# Improving a Nanobody Against an Arm DNA-Binding Domain-Containing Protein, Round by Round

The target is the Arm DNA-binding domain-containing protein from Tateyamaria sp.

Target sequence: MALHKLTDAKARNFKGTGKIGDGGGLWLVSQESGAKQWFARISIQGKRREIGLGGYPVVTLEMARRFALEARRVAKEGGEALFCCCSVNGGF

Starting nanobody, numbered sequentially along the chain: QVQLVESGGGLVQPGGSLRLSCAASGISIRLDILGWYRQAPGKQRELVARSYVVGPPEYADSVKGRFTISRDNDKSTVYLQMNSLKPEDTAVYYCNIEYEDESSGRRGSSWGQGTQVTVSS

This is the structural model for those sequences.
Amino acid sequence: MALHKLTDAKARNFKGTGKIGDGGGLWLVSQESGAKQWFARISIQGKRREIGLGGYPVVTLEMARRFALEARRVAKEGGEALFCCCSVNGGF
Amino acid sequence: QVQLVESGGGLVQPGGSLRLSCAASGISIRLDILGWYRQAPGKQRELVARSYVVGPPEYADSVKGRFTISRDNDKSTVYLQMNSLKPEDTAVYYCNIEYEDESSGRRGSSWGQGTQVTVSS
Repeated sequence: MALHKLTDAKARNFKGTGKIGDGGGLWLVSQESGAKQWFARISIQGKRREIGLGGYPVVTLEMARRFALEARRVAKEGGEALFCCCSVNGGF
Repeated sequence: QVQLVESGGGLVQPGGSLRLSCAASGISIRLDILGWYRQAPGKQRELVARSYVVGPPEYADSVKGRFTISRDNDKSTVYLQMNSLKPEDTAVYYCNIEYEDESSGRRGSSWGQGTQVTVSS
């Protein structure tokens, strides 16, 4: 399976309405407004779900890759998402 | 079957606080993108706050530091805590659930009826 198809430049330069994939179910979706969001595509009980991971560029490509793994865990095992705490308020 | 019901709006003085609630009957919200939007008279509806399943919430620049989105998955309820309210925050506030339409691949939304927030001296 091809992974890590995207680069920071590709994510930054992606424009218009549509989506592009990094592989492994990670997608960057661009809206007509110009807003871009990261999604993890997973299968849950035979149904496809897309799970939001946050907005580009606050969520970087590297962060989105990590968040996609957490999203898969949360979706399959239950519970709530965990963040790496990097500030007084819990951060990313 | 999804019904979104907002509550908690009202009239408040500048500098005051309100907490909006949105109950999502009939579904779990644990895996959904949840949001609050607002629309003032004669203006377009605008994003106020968005809560993702993973990753940080998103806020409009005009509300950063004053508003906080949160969710209670057990109650299928999303909240918007609004502090330090200003007259410019006067609007109808709508909650929503964002999803991908599998048939078209486009982003869609389910919306509540809205709750009025009025900030006036």

Every structure and every ranking here was computed, with designs judged on their modelled interfaces, and nothing was measured in a laboratory.

## Round 1: arginine 30 to glutamate, arginine 107 to tyrosine

This pair of mutations, in CDR1 and CDR3, scored far below the baseline, which stayed unchanged. In the baseline, the binder's Arg30 side chain hydrogen-bonded to the backbone of target Val74, and Arg107 packed against target Phe39. The double mutant could not be placed reliably on the target. Reversing the charge at position 30 may have contributed, but the two changes cannot be separated.

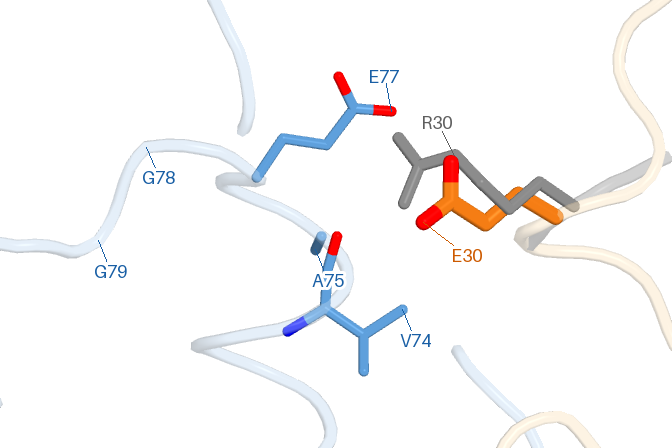
Arginine 30 to glutamate, with the old side chain in gray, the new one in orange and target residues Val74, Ala75, Glu77, Gly78 and Gly79 in blue. Only one of the repeated predictions is pictured each time, with dashes for its possible hydrogen bonds; the text counts only contacts that most of the models share.

## Round 2: arginine 30 to asparagine, proline 56 to aspartate

The variant ranked far worse, so the baseline was kept. Pro56, in CDR2, had packed on target Val59, while Arg30 held the backbone of Val74. Neither contact could be traced in the mutant, whose predicted placement was unreliable. Aspartate is charged and poorly suited to a greasy neighbor like valine, a plausible part of the loss.

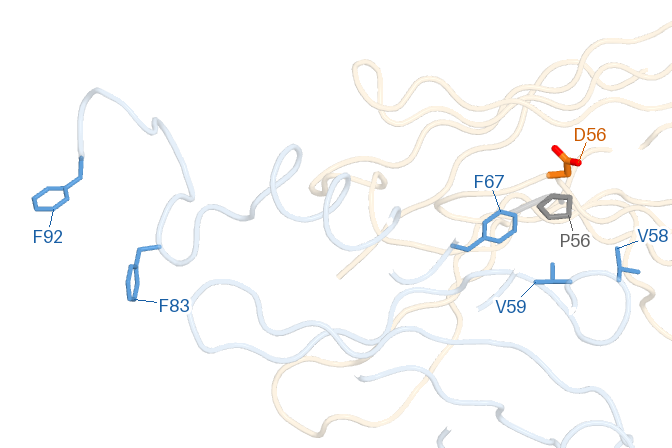
Proline 56 to aspartate, near target residues Val58, Val59, Phe67, Phe83 and Phe92.

## Round 3: arginine 30 to threonine, tyrosine 52 to glutamine

In silico, this design underperformed the baseline by a wide margin and was dropped. Tyr52, in CDR2, had hydrogen-bonded to target Gln37 and packed along Gly52, Leu53 and Gly54 of the target. Glutamine is polar but lacks the aromatic ring, which may have weakened that packing. Threonine 30 is also much shorter than arginine, and no dependable binding pose emerged.

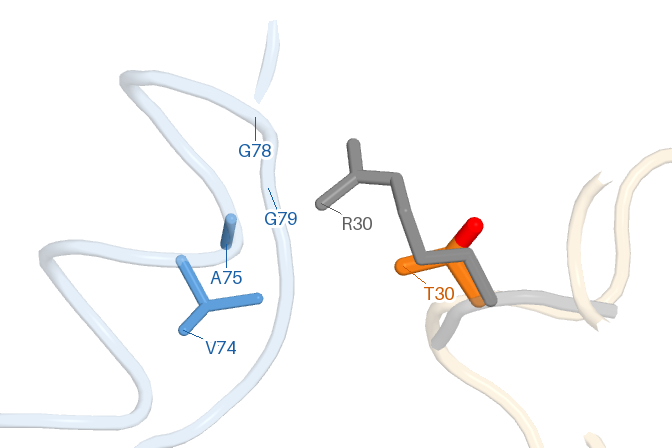
Arginine 30 to threonine, laid onto the earlier design's pose, with target residues Val74, Ala75, Gly78 and Gly79.

## Round 4: arginine 30 to glutamine, valine 53 to alanine

The mutant scored below the baseline, which remained in place. Gln30 kept only a marginal contact with target Val74. In CDR2, Val53 had packed on target Ile51 and paired backbone to backbone with Gly52; Ala53 made only fleeting contact with either. The binder also shifted, and its Asp32 lost a salt bridge with target Arg49. Alanine's smaller side chain probably offered Ile51 less to pack against.

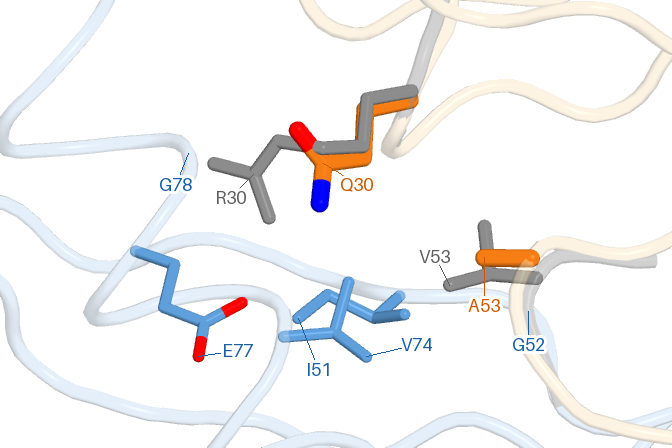
Arginine 30 to glutamine and valine 53 to alanine, with the old binder laid onto the new pose and target residues Ile51, Gly52, Val74, Glu77 and Gly78.

## Round 5: glycine 55 to aspartate, glycine 105 to valine

This combination ranked far worse, leaving the baseline as it was. Gly55, in CDR2, sat lightly against target Leu53, Phe67 and Phe83, while Gly105, in CDR3, had no lasting contact. The variant's pose could not be trusted. A charged side chain facing those hydrophobic residues is a likely problem, though valine 105 changed too.

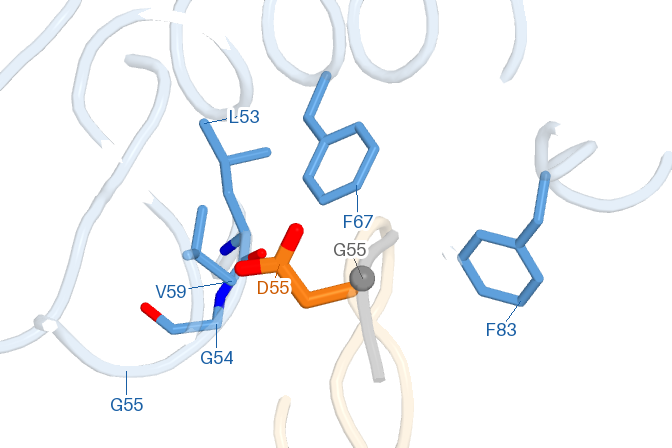
Glycine 55 to aspartate, laid onto the earlier design's pose, with target residues Leu53, Gly54, Gly55, Val59, Phe67 and Phe83.

## Round 6: glycine 55 to aspartate, glycine 105 to arginine

The result again fell far below the baseline, and neither mutation was carried forward. Aspartate 55 was the same as before, but its partner was now a long, positively charged side chain instead of a small hydrophobic one. Once more the model settled on no credible placement. The shared aspartate is the simplest suspect, though it was never tested alone.

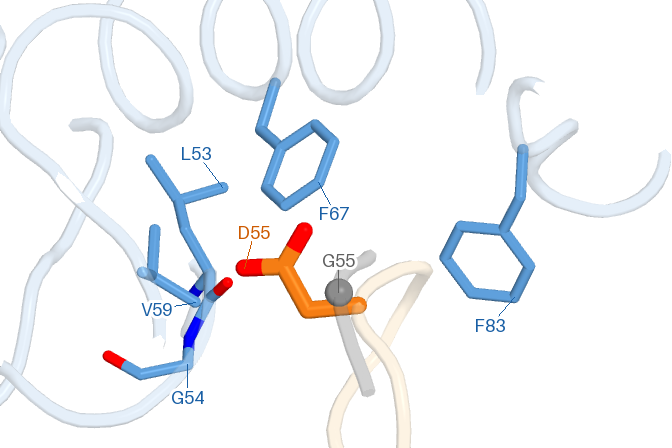
Glycine 55 to aspartate, laid onto the earlier design's pose, with target residues Leu53, Gly54, Val59, Phe67 and Phe83.

## Round 7: valine 54 to isoleucine, proline 57 to threonine

This design outperformed the baseline in silico and became the new one, with both CDR2 mutations carried forward. Ile54 kept Val54's backbone pairing with target Gly52 and its packing on Leu53, Phe67 and Ala71. It exchanged Glu70 and Ala81 for Phe83 and Val88. Position 57 had no steady contact before or after. Isoleucine's extra bulk may suit this hydrophobic patch, but the pose also shifted: Arg30 moved from Val74 onto Glu80 and Phe83, and the salt bridge between Asp32 and target Arg49 disappeared.

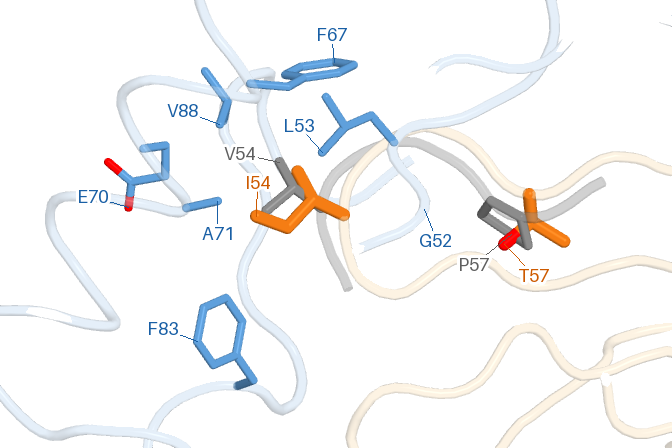
Valine 54 to isoleucine and proline 57 to threonine, with target residues Gly52, Leu53, Phe67, Glu70, Ala71, Phe83 and Val88.

## Round 8: leucine 31 to serine, tyrosine 52 to phenylalanine

The mutant scored far below the updated baseline and was set aside. Leu31, in CDR1, had packed on target Ile44, Arg49, Ile51, Glu80 and Phe83. Serine is small and polar, so much of that packing was probably lost. Phenylalanine keeps the ring of Tyr52 but not the hydroxyl, and so cannot preserve the side-chain hydrogen bond to Gln37. The predicted pose was not dependable.

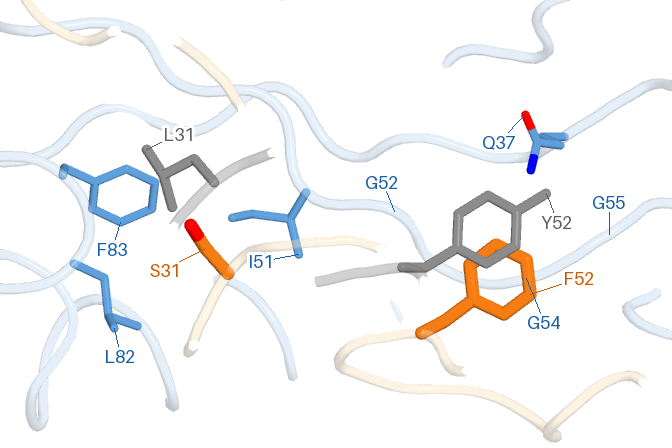
Tyrosine 52 to phenylalanine and leucine 31 to serine, with target residues Gln37, Ile51, Gly52, Gly54, Gly55, Leu82 and Phe83.

## Round 9: serine 28 to threonine, glycine 55 to tyrosine

Here too the ranking was far worse, and the baseline stood. Ser28, in CDR1, had only grazed target Glu80, and Gly55 had lightly touched Leu53 and Phe67. The variant found no convincing pose. Tyrosine is far larger than glycine, so crowding at position 55 is a reasonable inference.

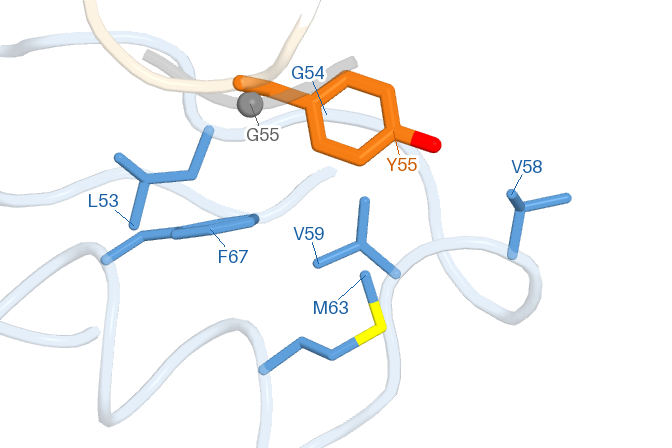
Glycine 55 to tyrosine, with target residues Leu53, Gly54, Val58, Val59, Met63 and Phe67.

## Round 10: arginine 30 to leucine, arginine 107 to aspartate

The pair underperformed the baseline heavily and was not kept. Arg30 now packed on target Glu80, Ala81 and Phe83, and its side chain hydrogen-bonded to the backbone of Ala81. Arg107 packed on Phe39 and formed a salt bridge with Glu50. Aspartate would bring a negative charge toward that glutamate, a likely source of repulsion. The model offered no reliable pose to confirm it.

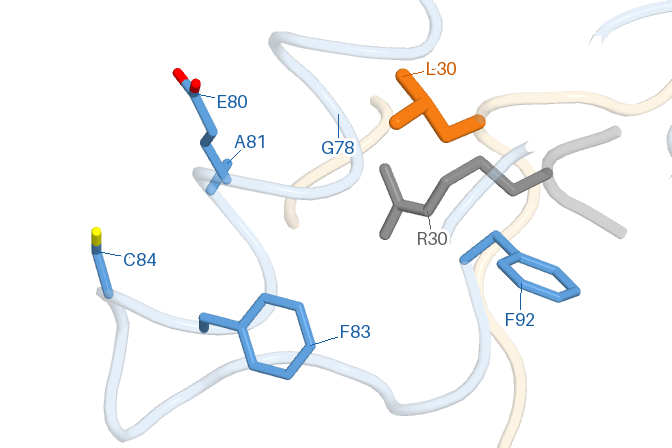
Arginine 30 to leucine, with target residues Gly78, Glu80, Ala81, Phe83, Cys84 and Phe92.

## Round 11: leucine 31 to isoleucine, valine 53 to threonine

This variant ranked far worse, so the baseline held. Although isoleucine is as hydrophobic as leucine, Ile31 lost all steady target contact. Thr53 still packed on Ile51 but lost Phe83 and the backbone pairing with Gly52. The binder moved, placing Arg30 near target Arg49, where like charges would be expected to repel.

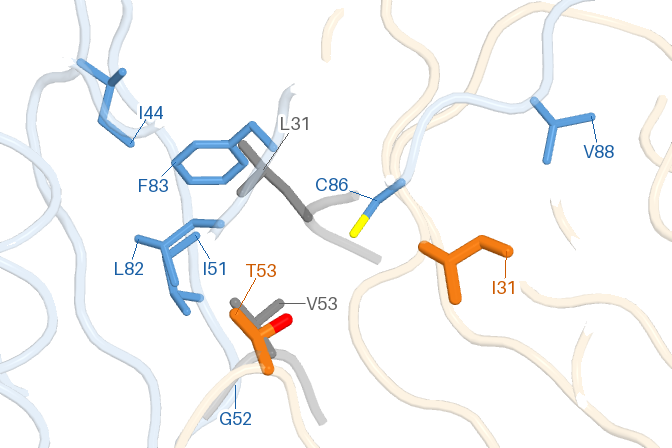
Valine 53 to threonine and leucine 31 to isoleucine, with target residues Ile44, Ile51, Gly52, Leu82, Phe83, Cys86 and Val88.

## Round 12: serine 28 to aspartate, valine 53 to leucine

The new pair scored below the baseline and was discarded. Asp28 gained packing on target Cys86, but Leu53 kept only Ile51, losing Phe83 and the backbone pairing with Gly52. In the shifted pose, Arg30 and Leu31 both came away from Glu80. Leucine's larger side chain may not fit where valine did.

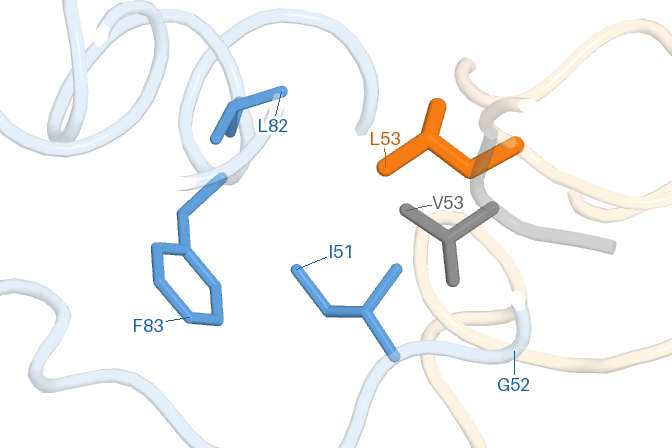
Valine 53 to leucine, with target residues Ile51, Gly52, Leu82 and Phe83.

## Round 13: valine 53 to proline, glutamate 102 to isoleucine

The outcome was level with the baseline, and neither mutation was adopted. Pro53 packed on target Ile51 and Gly52 but gave up Phe83 and the backbone pairing. In CDR3, Ile102 gained packing on Arg49, where Glu102 had made no steady contact. That gain may have offset the losses, though the contacts cannot settle it.

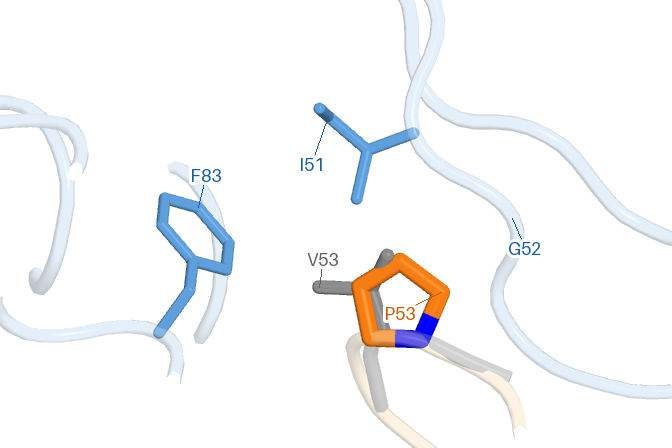
Valine 53 to proline, with target residues Ile51, Gly52 and Phe83.

## Round 14: arginine 30 to lysine, glycine 55 to asparagine

This design ranked far worse, and the baseline was retained. Lysine keeps arginine's positive charge, yet no trustworthy pose resulted. Asparagine added a polar side chain where Gly55 had rested lightly against Leu53 and Phe67. Either change could be responsible; added bulk at position 55 is one possible reason.

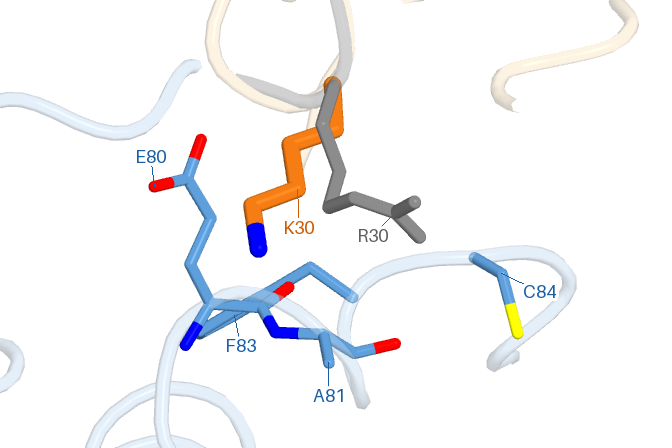
Arginine 30 to lysine, laid onto the earlier design's pose, with target residues Glu80, Ala81, Phe83 and Cys84.

## Round 15: leucine 31 to arginine, tyrosine 52 to glycine

The double mutant fell far short of the baseline in silico and went no further. Glycine has no side chain to replace Tyr52's packing or its hydrogen bond to Gln37. Arginine put a positive charge where Leu31 had packed beside target Arg49, among other residues. Losing the tyrosine side chain probably mattered, but the pose was too uncertain to apportion blame.

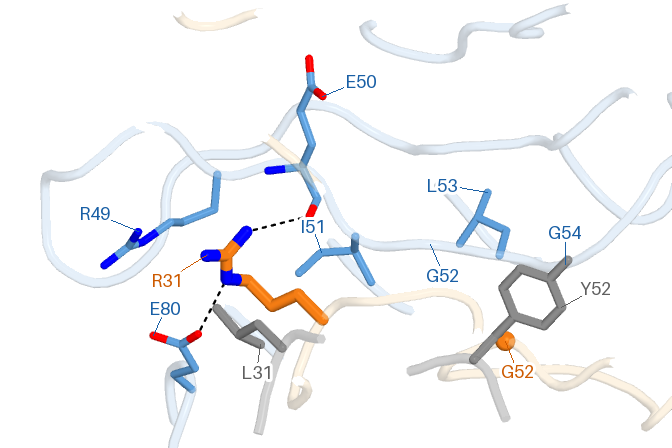
Leucine 31 to arginine and tyrosine 52 to glycine, with target residues Arg49, Glu50, Ile51, Gly52, Leu53, Gly54 and Glu80.

## Round 16: glutamate 100 to leucine, glycine 108 to glutamate

These CDR3 mutations ranked better together, and both entered the new baseline. Glu100 had a salt bridge with target Arg49 but also lay close to the like-charged Glu50. Leu100 gave up the salt bridge and still packed on both residues. Relief from repulsion by Glu50 may explain the gain. Position 108 made no steady contact either way, so its contribution is unknown.

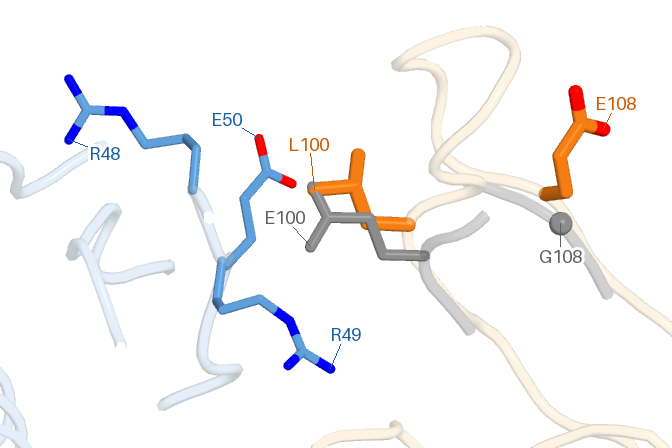
Glutamate 100 to leucine and glycine 108 to glutamate, with target residues Arg48, Arg49 and Glu50.

## Round 17: arginine 30 to isoleucine, arginine 107 to tyrosine

The variant scored far below the baseline, which was left alone. Arg30 had packed on target Glu80 and Ala81, while Arg107 combined packing on Phe39 with a salt bridge to Glu50. Tyrosine could still stack or pack, but it lacks the positive charge needed for that salt bridge. No firm pose was predicted.

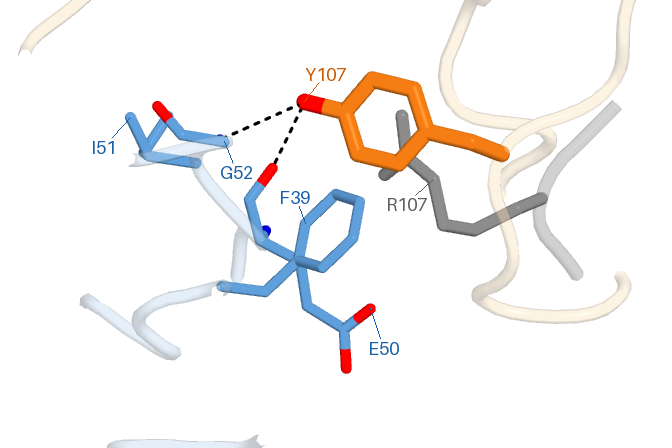
Arginine 107 to tyrosine, with target residues Phe39, Glu50, Ile51 and Gly52.

## Round 18: isoleucine 54 to valine, leucine 100 to glutamate

This pair, which restored the starting residues at both positions, ranked worse and was rejected. Val54 lost the backbone pairing with Gly52 and its packing on Leu53 and Phe92. Glu100 again sat near like-charged Glu50 and no longer packed on Arg49. The salt bridge between Asp32 and Arg49 returned without rescuing the score. Valine's smaller size and glutamate's charge are both plausible causes.

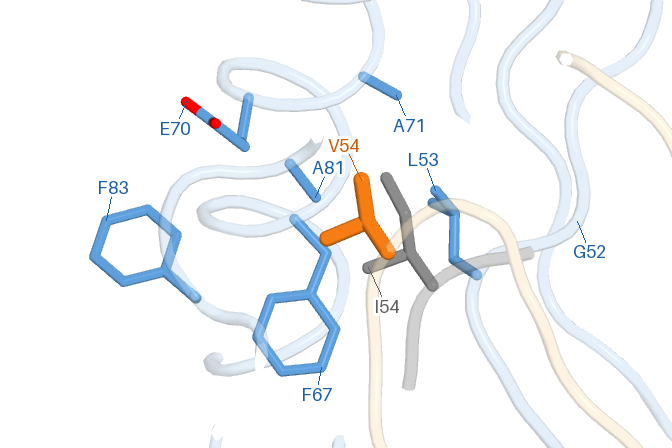
Isoleucine 54 to valine, with target residues Gly52, Leu53, Phe67, Glu70, Ala71, Ala81 and Phe83.

## The final design

The best design was the baseline from round 16, carrying isoleucine 54, threonine 57, leucine 100 and glutamate 108. It ranked far better than the start, though confidence in its modelled interface was only moderate.

Final nanobody: QVQLVESGGGLVQPGGSLRLSCAASGISIRLDILGWYRQAPGKQRELVARSYVIGPTEYADSVKGRFTISRDNDKSTVYLQMNSLKPEDTAVYYCNIEYLDESSGRRESSWGQGTQVTVSS

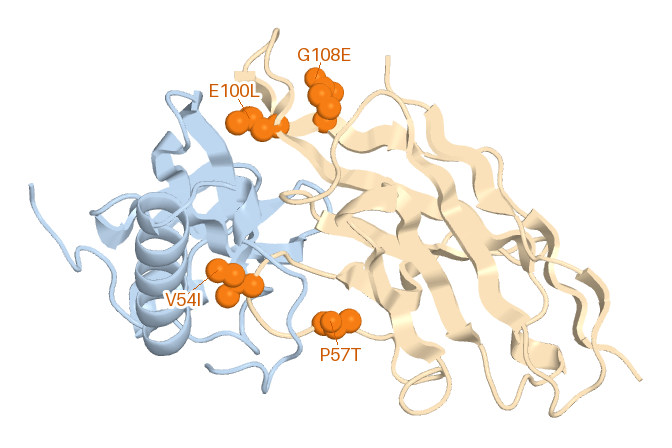
The whole final complex, with the target in pale blue, the binder in pale orange and the side chains that differ from the start as orange spheres.

## What this target wants from a binder

The predictions favored a hydrophobic CDR2 core. Isoleucine 54 suited the patch around target Leu53, Phe67 and Ala71, and valine 53 was never bettered, though proline tied in a paired test. Tyrosine 52 offered both a ring and a hydrogen bond to Gln37; every replacement failed alongside another mutation. Glycine 55 is best left bare, since aspartate, asparagine and tyrosine all accompanied large losses.

In CDR1, leucine 31 favored a hydrophobic side chain of the right shape, as even isoleucine did poorly in its pair. Arginine 30 was also best kept: none of its substitutes helped, including lysine, so charge alone may not suffice. In CDR3, arginine 107 matched Phe39 and Glu50, while leucine 100 appeared to avoid repulsion from Glu50. Negative charge near Glu50 is therefore best avoided. Because all the mutations were tested in pairs, these remain predicted preferences, not isolated effects.